Client: My target is an S1-like domain-containing protein from leotiomyceta, with this sequence: MGRPKRDIRAAAEATTTPPDQLAASQSIAKIVKAEGNNLYSCSLPDNRIVLVELAARFRNTIWIKRGGFVLVDLTPAEDHKGKVEGEIVNIVREEREWRKQSYW

The starting design is an 88-residue minibinder: SNQFLAQLGGAALEALKKLIPILRRVARKLEKEGLVKSADAFVEFLIEDYIETLFDFYQNMRQDGYSEEEIEETFLFNIGQFVRELNQ

Here is the predicted structure of the unmutated complex.
């Protein structure tokens, strides 16, 4: 079994279309630091720092810059596996388009 | 002056030695395509402003078992898109 398949174009396409609305568990967060092993520390809108895992479709495809923005989906506390509190489910590439959304 | 580079230990320094040639090759390809004016100046820019991001991305790809060729292709895509955004 080889590495997970990468589809860089599909990953990039996902980053250019912000969702119309966010689920209750979702937030736009700012990347503070890459922690290794596809984990990132992010700052939520309330300034809380959370550890999140990058979704598989973005692994090794689209670079994530410190200070850049991502869409995170937080896991309820009772479902946490260790220190990881959620997942990065999208990356903000066209920030201008994302900033137009009501949830920004 | 770059704090990220000043912090690197021996093993991380070895990874950096492999990353820099990749950045040079990517920059030269972009220069040949007319997307950057000078490959050398662009590499200096990447090192000064983006080396931490590039290093983390490189290390993640190495950890996941990607070849140097696969890494260079991915860097060309990402840096190329970045340059196109800058040129707008």
């Amino acid at each position: 079994m080889g590495r997970p398949k990468r589809d860089i174009r599909a990953a990039a396409e996902a980053t250019t279309t912000p969702p119309d609305q966010l689920a209750a568990s979702q937030s736009i967060a700012k990347i503070v630091k890459a922690e290794g092993n596809n984990l990132y520390s992010c700052s939520l809108p309330d300034n809380r720092i959370v550890l999140v895992e990058l979704a598989a479709r973005f692994r090794n495809t689209i670079w994530i810059k410190r200070g850049g923005f991502v869409l995170v989906d937080l896991t309820p506390a009772e479902d946490h596996k260790g220190k990881v509190e959620g997942e990065i489910v999208n990356i903000v590439r066209e920030e201008r388009e994302w900033r137009k959304q009501s949830y920004w | 002056s770059n704090q990220f580079l000043a912090q690197l230990g021996g093993a991380a320094l070895e990874a950096l030695k492999k990353l820099i040639p990749i950045l040079r090759r990517v920059a030269r390809k972009l220069e040949k395509e007319g997307l950057v004016k000078s490959a050398d100046a662009f590499v200096e820019f990447l090192i000064e402003d983006y080396i931490e991001t590039l290093f983390d991305f490189y290390q993640n790809m190495r950890q996941d078992g990607y070849s140097e060729e696969e890494i260079e292709e991915t860097f060309l895509f990402n840096i190329g898109q970045f340059v196109r955004e800058l040129n707008q």

How does it sit on the target?

Consultant: All structures and binding effects here are model predictions, with no assay behind them. The binder uses helices 3 and 4 and the loop between them. Its Thr53, Leu54, Phe57, Asn78, Ile79 and Phe82 gather around the target's Trp63. Farther out, its Glu52, Glu70 and Glu85 form salt bridges with target Arg66, Arg3 and Arg93, respectively.

Client: What happens on mutating the binder's aspartate 64 to tryptophan?

Consultant: Predicted binding is much weaker than for the starting design, our baseline. Asp64 hydrogen-bonds to target Asn60, whereas this candidate has no reliable pose. A bulky ring may not suit that polar spot.

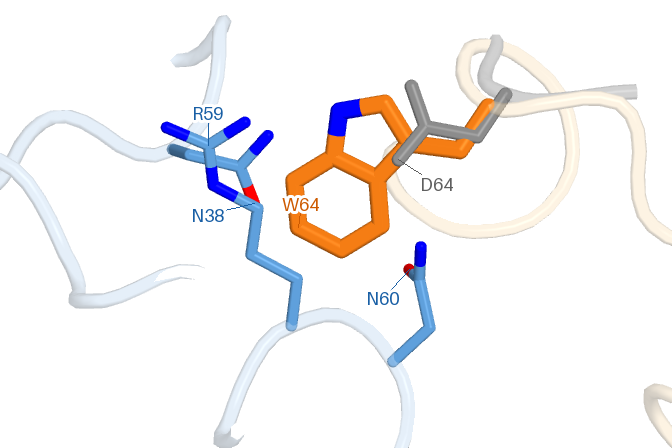
Aspartate 64 to tryptophan, overlaid on the baseline pose, with the old side chain gray, the new one orange, and target Asn38, Arg59 and Asn60 blue. Dashes in these pictures mark polar contacts in a single prediction; a bond that most other predictions lack is treated as absent in the text.

Client: And glutamine 63 to phenylalanine with asparagine 78 to methionine?

Consultant: The calculation strongly disfavors the pair. Gln63 only grazes target Asn37, but Asn78 hydrogen-bonds to the backbone of target Thr61 and Trp63. The candidate cannot be placed with confidence. Methionine cannot replace those bonds, a plausible cause, though neither mutation is isolated.

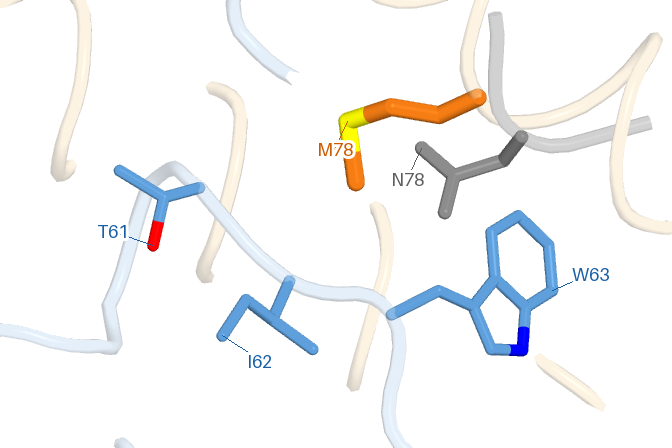
Asparagine 78 to methionine, beside target Thr61, Ile62 and Trp63.

Client: What about methionine 61 to tryptophan?

Consultant: The modelled interface deteriorates sharply. Met61 rests against target Asn60, and with tryptophan the docking becomes uncertain. Perhaps a rigid ring cannot fit where a flexible chain does.

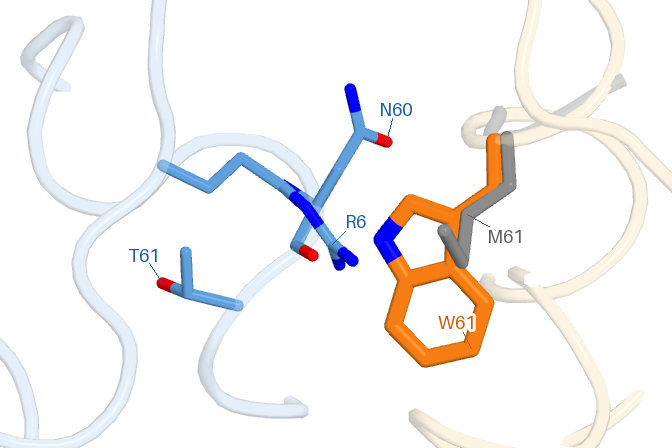
Methionine 61 to tryptophan, overlaid on the baseline pose near target Arg6, Asn60 and Thr61.

Client: Phenylalanine 77 to tyrosine?

Consultant: Predicted binding is far weaker. Phe77 lies against target Ile8 and Ala12, while the tyrosine candidate finds no dependable pose. That nonpolar patch probably offers a hydroxyl no partner.

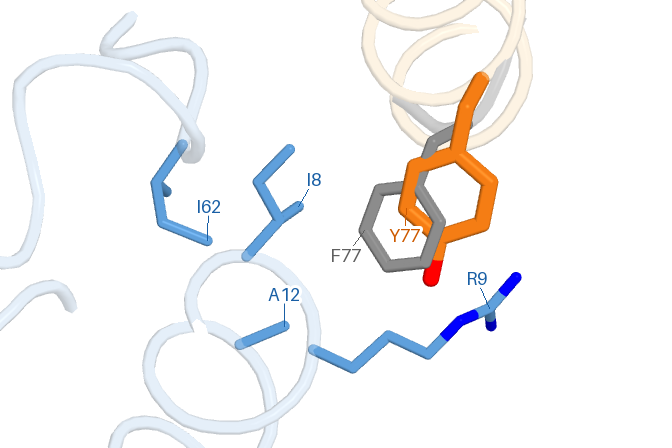
Phenylalanine 77 to tyrosine, with target Ile8, Arg9, Ala12 and Ile62.

Client: How does phenylalanine 57 to leucine fare?

Consultant: It is strongly favored by the calculation and becomes the baseline. Phe57 touches target Asn60, Thr61, Ile62 and Trp63; leucine keeps only Asn60 and Trp63. Meanwhile, binder Tyr50 now meets target Trp63, binder Thr53 trades packing for a hydrogen bond to it, and the binder's own Asn60 leans on target Arg59. The smaller side chain may let its neighbors settle.

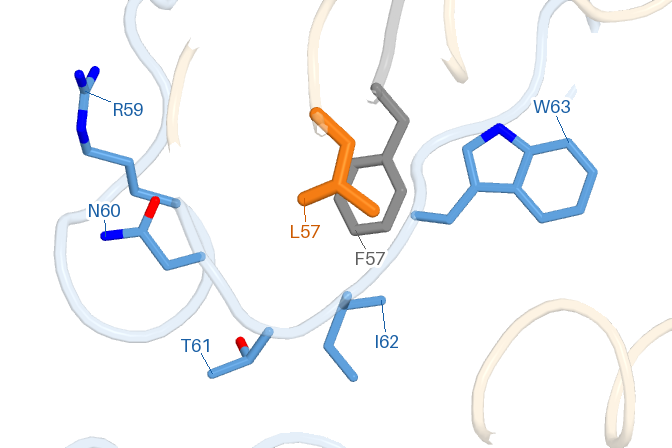
Phenylalanine 57 to leucine, along target Arg59 through Trp63.

Client: Then the binder's asparagine 60 to glutamine?

Consultant: Predicted binding is about the same, so the baseline stays. Asparagine hydrogen-bonds to target Asn38 and Arg59; glutamine reaches the backbone of target Asn37 instead. Other links to Arg59 go, but binder Glu52 gains a salt bridge to target Arg66, possibly evening the trade.

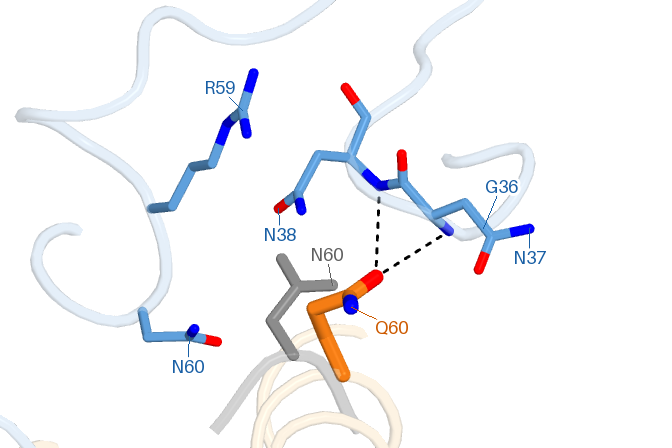
Binder asparagine 60 to glutamine, near target Asn37, Asn38 and Arg59.

Client: What does tyrosine 50 to glutamine do?

Consultant: The modelled interface improves, making this the baseline. Tyrosine contacts target Trp63 and Lys65. Glutamine keeps both and adds target Arg66, hydrogen-bonding to its backbone. Binder Asp49 also gains a salt bridge to Arg66, and binder Gln81 packs against target Arg93. A slim, flexible amide seems well suited to reaching this loop's backbone.

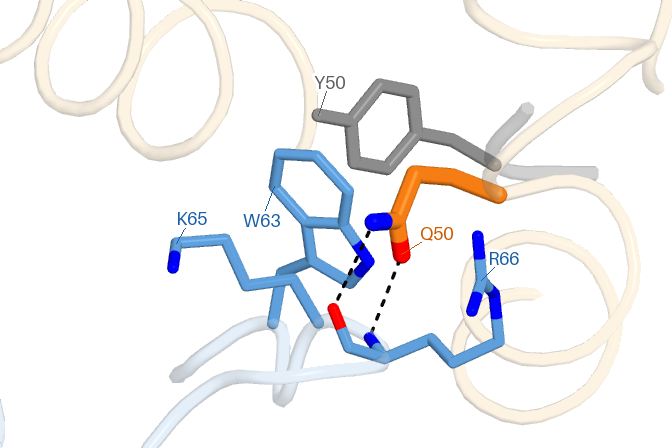
Tyrosine 50 to glutamine, with target Trp63, Lys65 and Arg66.

Client: Asparagine 78 to glutamate, together with glutamine 88 to glycine?

Consultant: Predicted binding is weaker, and neither is kept. Glu78 gains a salt bridge to target Arg93 and retains the backbone bond to target Trp63, but loses the one to Thr61. Gln88 only brushes target Arg96, whereas Gly88 bonds to it through its backbone. Glutamate's lack of a side-chain hydrogen-bond donor may matter, but the two effects cannot be separated.

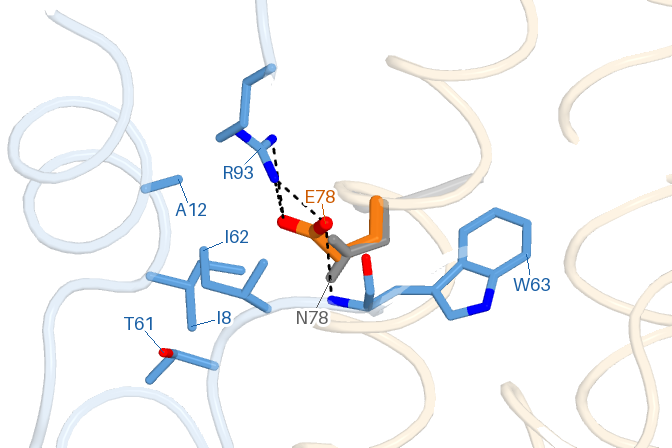
Asparagine 78 to glutamate, near target Thr61, Ile62, Trp63 and Arg93.

Client: And glutamine 81 to histidine?

Consultant: The calculation has no real preference, so the baseline holds. Both residues hydrogen-bond to and lie against target Arg93. Histidine's extra contact with target Glu94 apparently adds little.

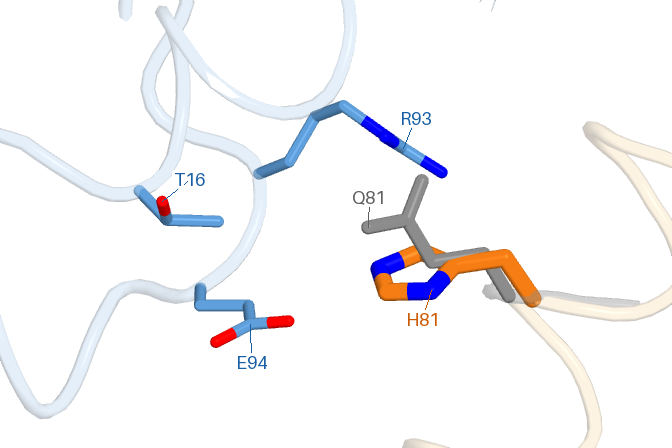
Glutamine 81 to histidine, with target Thr16, Arg93 and Glu94.

Client: Suppose leucine 57 to phenylalanine accompanies glutamine 81 to histidine?

Consultant: Predicted binding is stronger, and both enter the baseline. Phe57 regains target Thr61 and Ile62, while His81 hydrogen-bonds to target Glu94 as well as Arg93. Binder Asp56 swaps a bond to target Tyr40 for one to the backbone of target Gly36. Since histidine alone is neutral, phenylalanine appears to help here, although leucine is preferred in the starting design. Its value may depend on having Gln50 or His81 in the binder; the contacts do not settle why.

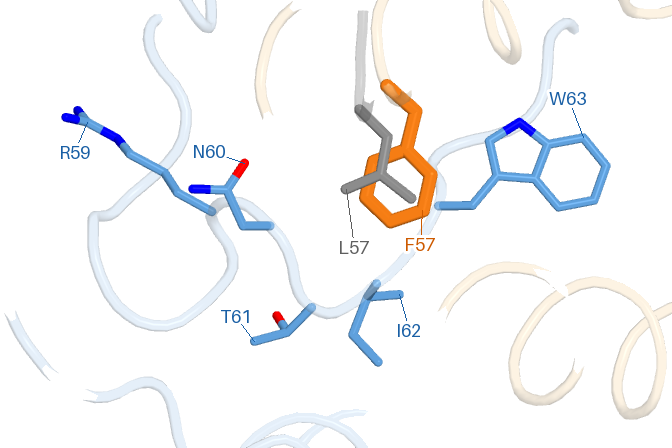
Leucine 57 to phenylalanine, along target Arg59 through Trp63.

Client: What about phenylalanine 82 to tyrosine?

Consultant: The modelled interface is essentially unchanged, and Phe82 stays. Either ring sits against target Trp63 and Lys65, and the hydroxyl finds no new bond there.

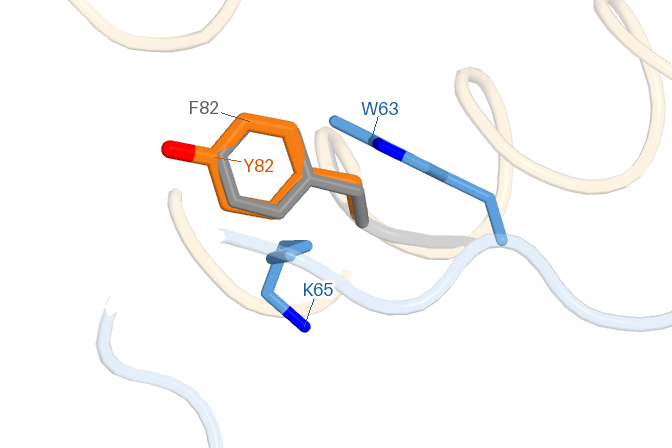
Phenylalanine 82 to tyrosine, beside target Trp63 and Lys65.

Client: Leucine 54 to asparagine?

Consultant: This candidate is heavily disfavored by the calculation. Asparagine still touches target Trp63, as leucine does, and adds a bond to the backbone of target Ile64. However, binder Thr53 loses its hydrogen bond to Trp63 as nearby contacts shift. Burying an amide in place of leucine probably costs more than the new bond repays.

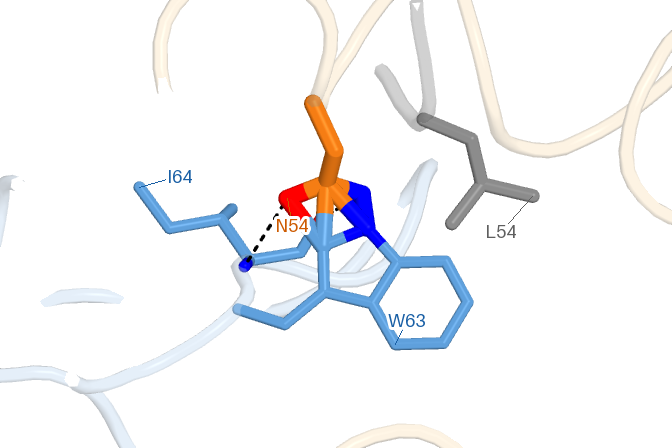
Leucine 54 to asparagine, with target Trp63 and Ile64.

Client: How about glutamine 50 to lysine plus histidine 81 to tyrosine?

Consultant: The modelled interface deteriorates greatly. Lys50 keeps only target Trp63, and binder Asp49 loses its links to target Arg66. Tyr81 rests on target Arg93 without histidine's hydrogen bonds. Repulsion of the lysine by target Lys65 and Arg66 is plausible, though either mutation could contribute.

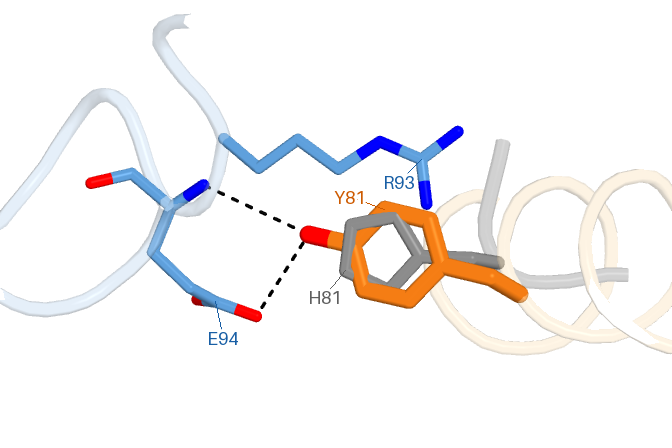
Histidine 81 to tyrosine, beside target Arg93 and Glu94.

Client: And phenylalanine 82 to methionine?

Consultant: Predicted binding holds level, leaving the baseline in place. Methionine covers the same target Trp63 and Lys65, and binder Glu85 gains a bond to the backbone of target Glu94. An aromatic ring seems unnecessary here.

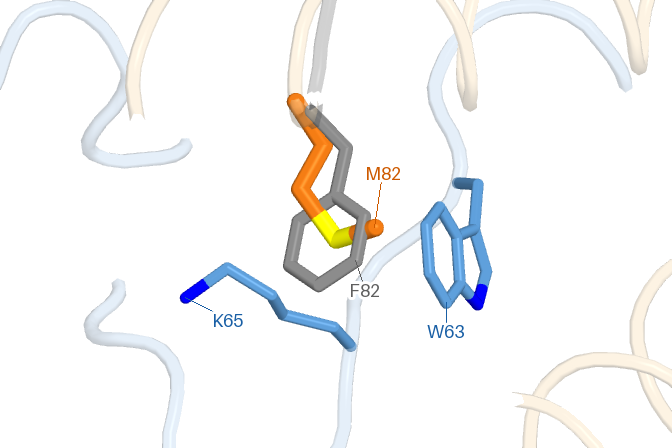
Phenylalanine 82 to methionine, with target Trp63 and Lys65.

Client: What comes of glutamate 70 to serine?

Consultant: It is neither favored nor disfavored by the calculation, so Glu70 remains. The salt bridge to target Arg3 gives way to a hydrogen bond to target Arg6, which may compensate.

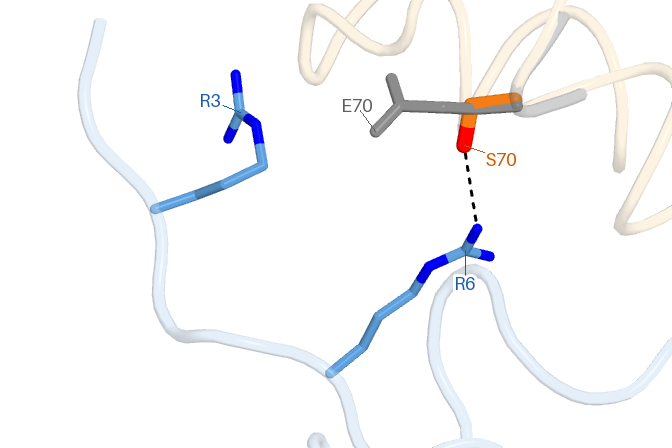
Glutamate 70 to serine, near target Arg3 and Arg6.

Client: Valine 83 to alanine?

Consultant: Predicted binding hardly moves, and the baseline stands. Neither residue makes steady contact with the target. Binder Thr53 loses its packing against target Lys65, at no evident cost.

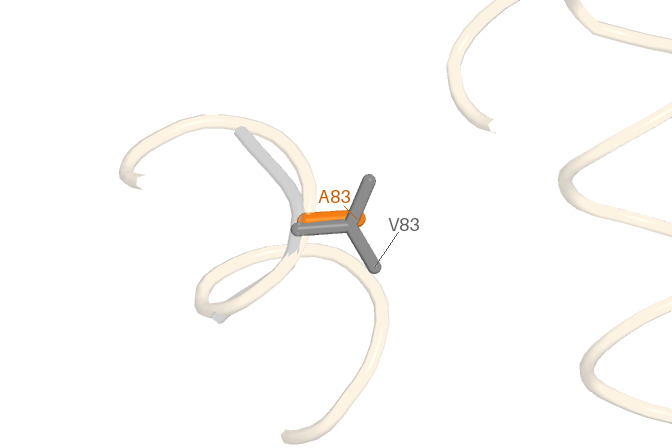
Valine 83 to alanine, with no target residue close enough to draw.

Client: What about histidine 81 to tryptophan?

Consultant: The modelled interface comes out about equal, so His81 stays. Tryptophan lies against target Arg93 but drops the hydrogen bonds to it and to Glu94. Binder Asn78 picks up a bond to Arg93, while binder Ile79 loses touch with target Trp63. Histidine's bonds therefore look replaceable.

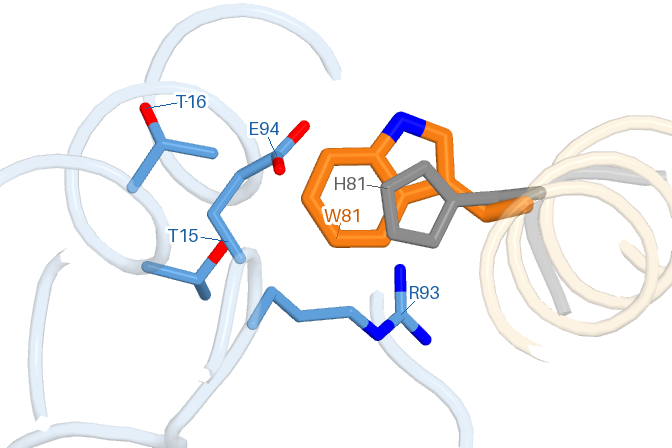
Histidine 81 to tryptophan, with target Thr15, Thr16, Arg93 and Glu94.

Client: And phenylalanine 57 to tyrosine?

Consultant: Predicted binding is weaker, so Phe57 is retained. Tyrosine keeps target Asn60, Ile62 and Trp63, but replaces packing against Thr61 with a bond to its backbone. Binder Gln88 also loses its bond to target Arg96. The hydroxyl may be awkward to bury in this space.

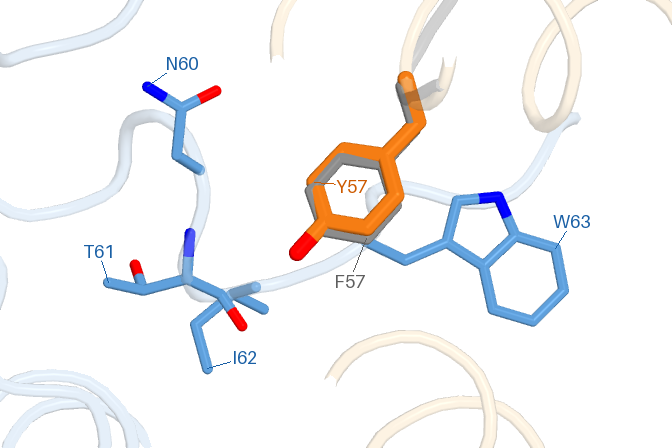
Phenylalanine 57 to tyrosine, along target Asn60 through Trp63.

Client: Which design comes out best overall?

Consultant: The one carrying tyrosine 50 to glutamine and glutamine 81 to histidine, with position 57 back at phenylalanine. Its interface is confidently modelled, and its predicted binding is much stronger than the starting design's. Its sequence is: SNQFLAQLGGAALEALKKLIPILRRVARKLEKEGLVKSADAFVEFLIEDQIETLFDFYQNMRQDGYSEEEIEETFLFNIGHFVRELNQ

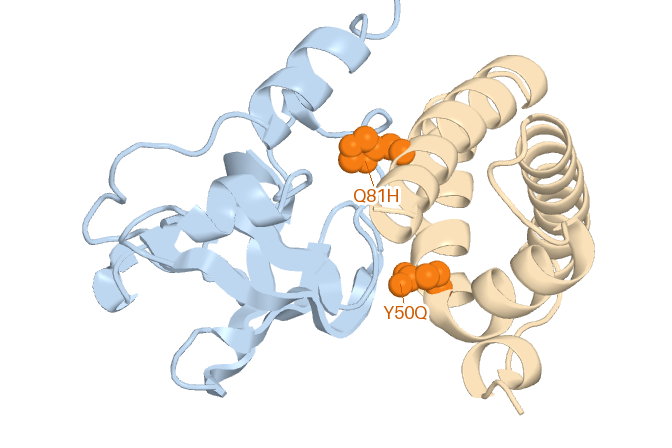
The final complex, with the target pale blue, the binder pale orange, and the changed side chains, binder Gln50 and His81, as orange spheres.

Client: So what does this target want from a binder?

Consultant: The predictions favor nonpolar packing around target Trp63, supplied by binder Leu54, Phe57, Ile79 and Phe82, with phenylalanine or leucine at 57 depending on context. Binder Phe77 covers the nonpolar patch at target Ile8 and Ala12. They also favor neutral amides that reach the target's backbone: binder Asn78 to target Thr61 and Trp63, and binder Gln50 to target Arg66, supported by a salt bridge from binder Asp49.

Binder positions 60, 70, 81, 82 and 83 tolerate the single mutations discussed. The predictions argue against tryptophan at binder 61 or 64, an added hydroxyl at 57 or 77, and a polar amide at 54. Lysine at 50 and methionine or glutamate at 78 also look best avoided, though that evidence comes only from paired mutations.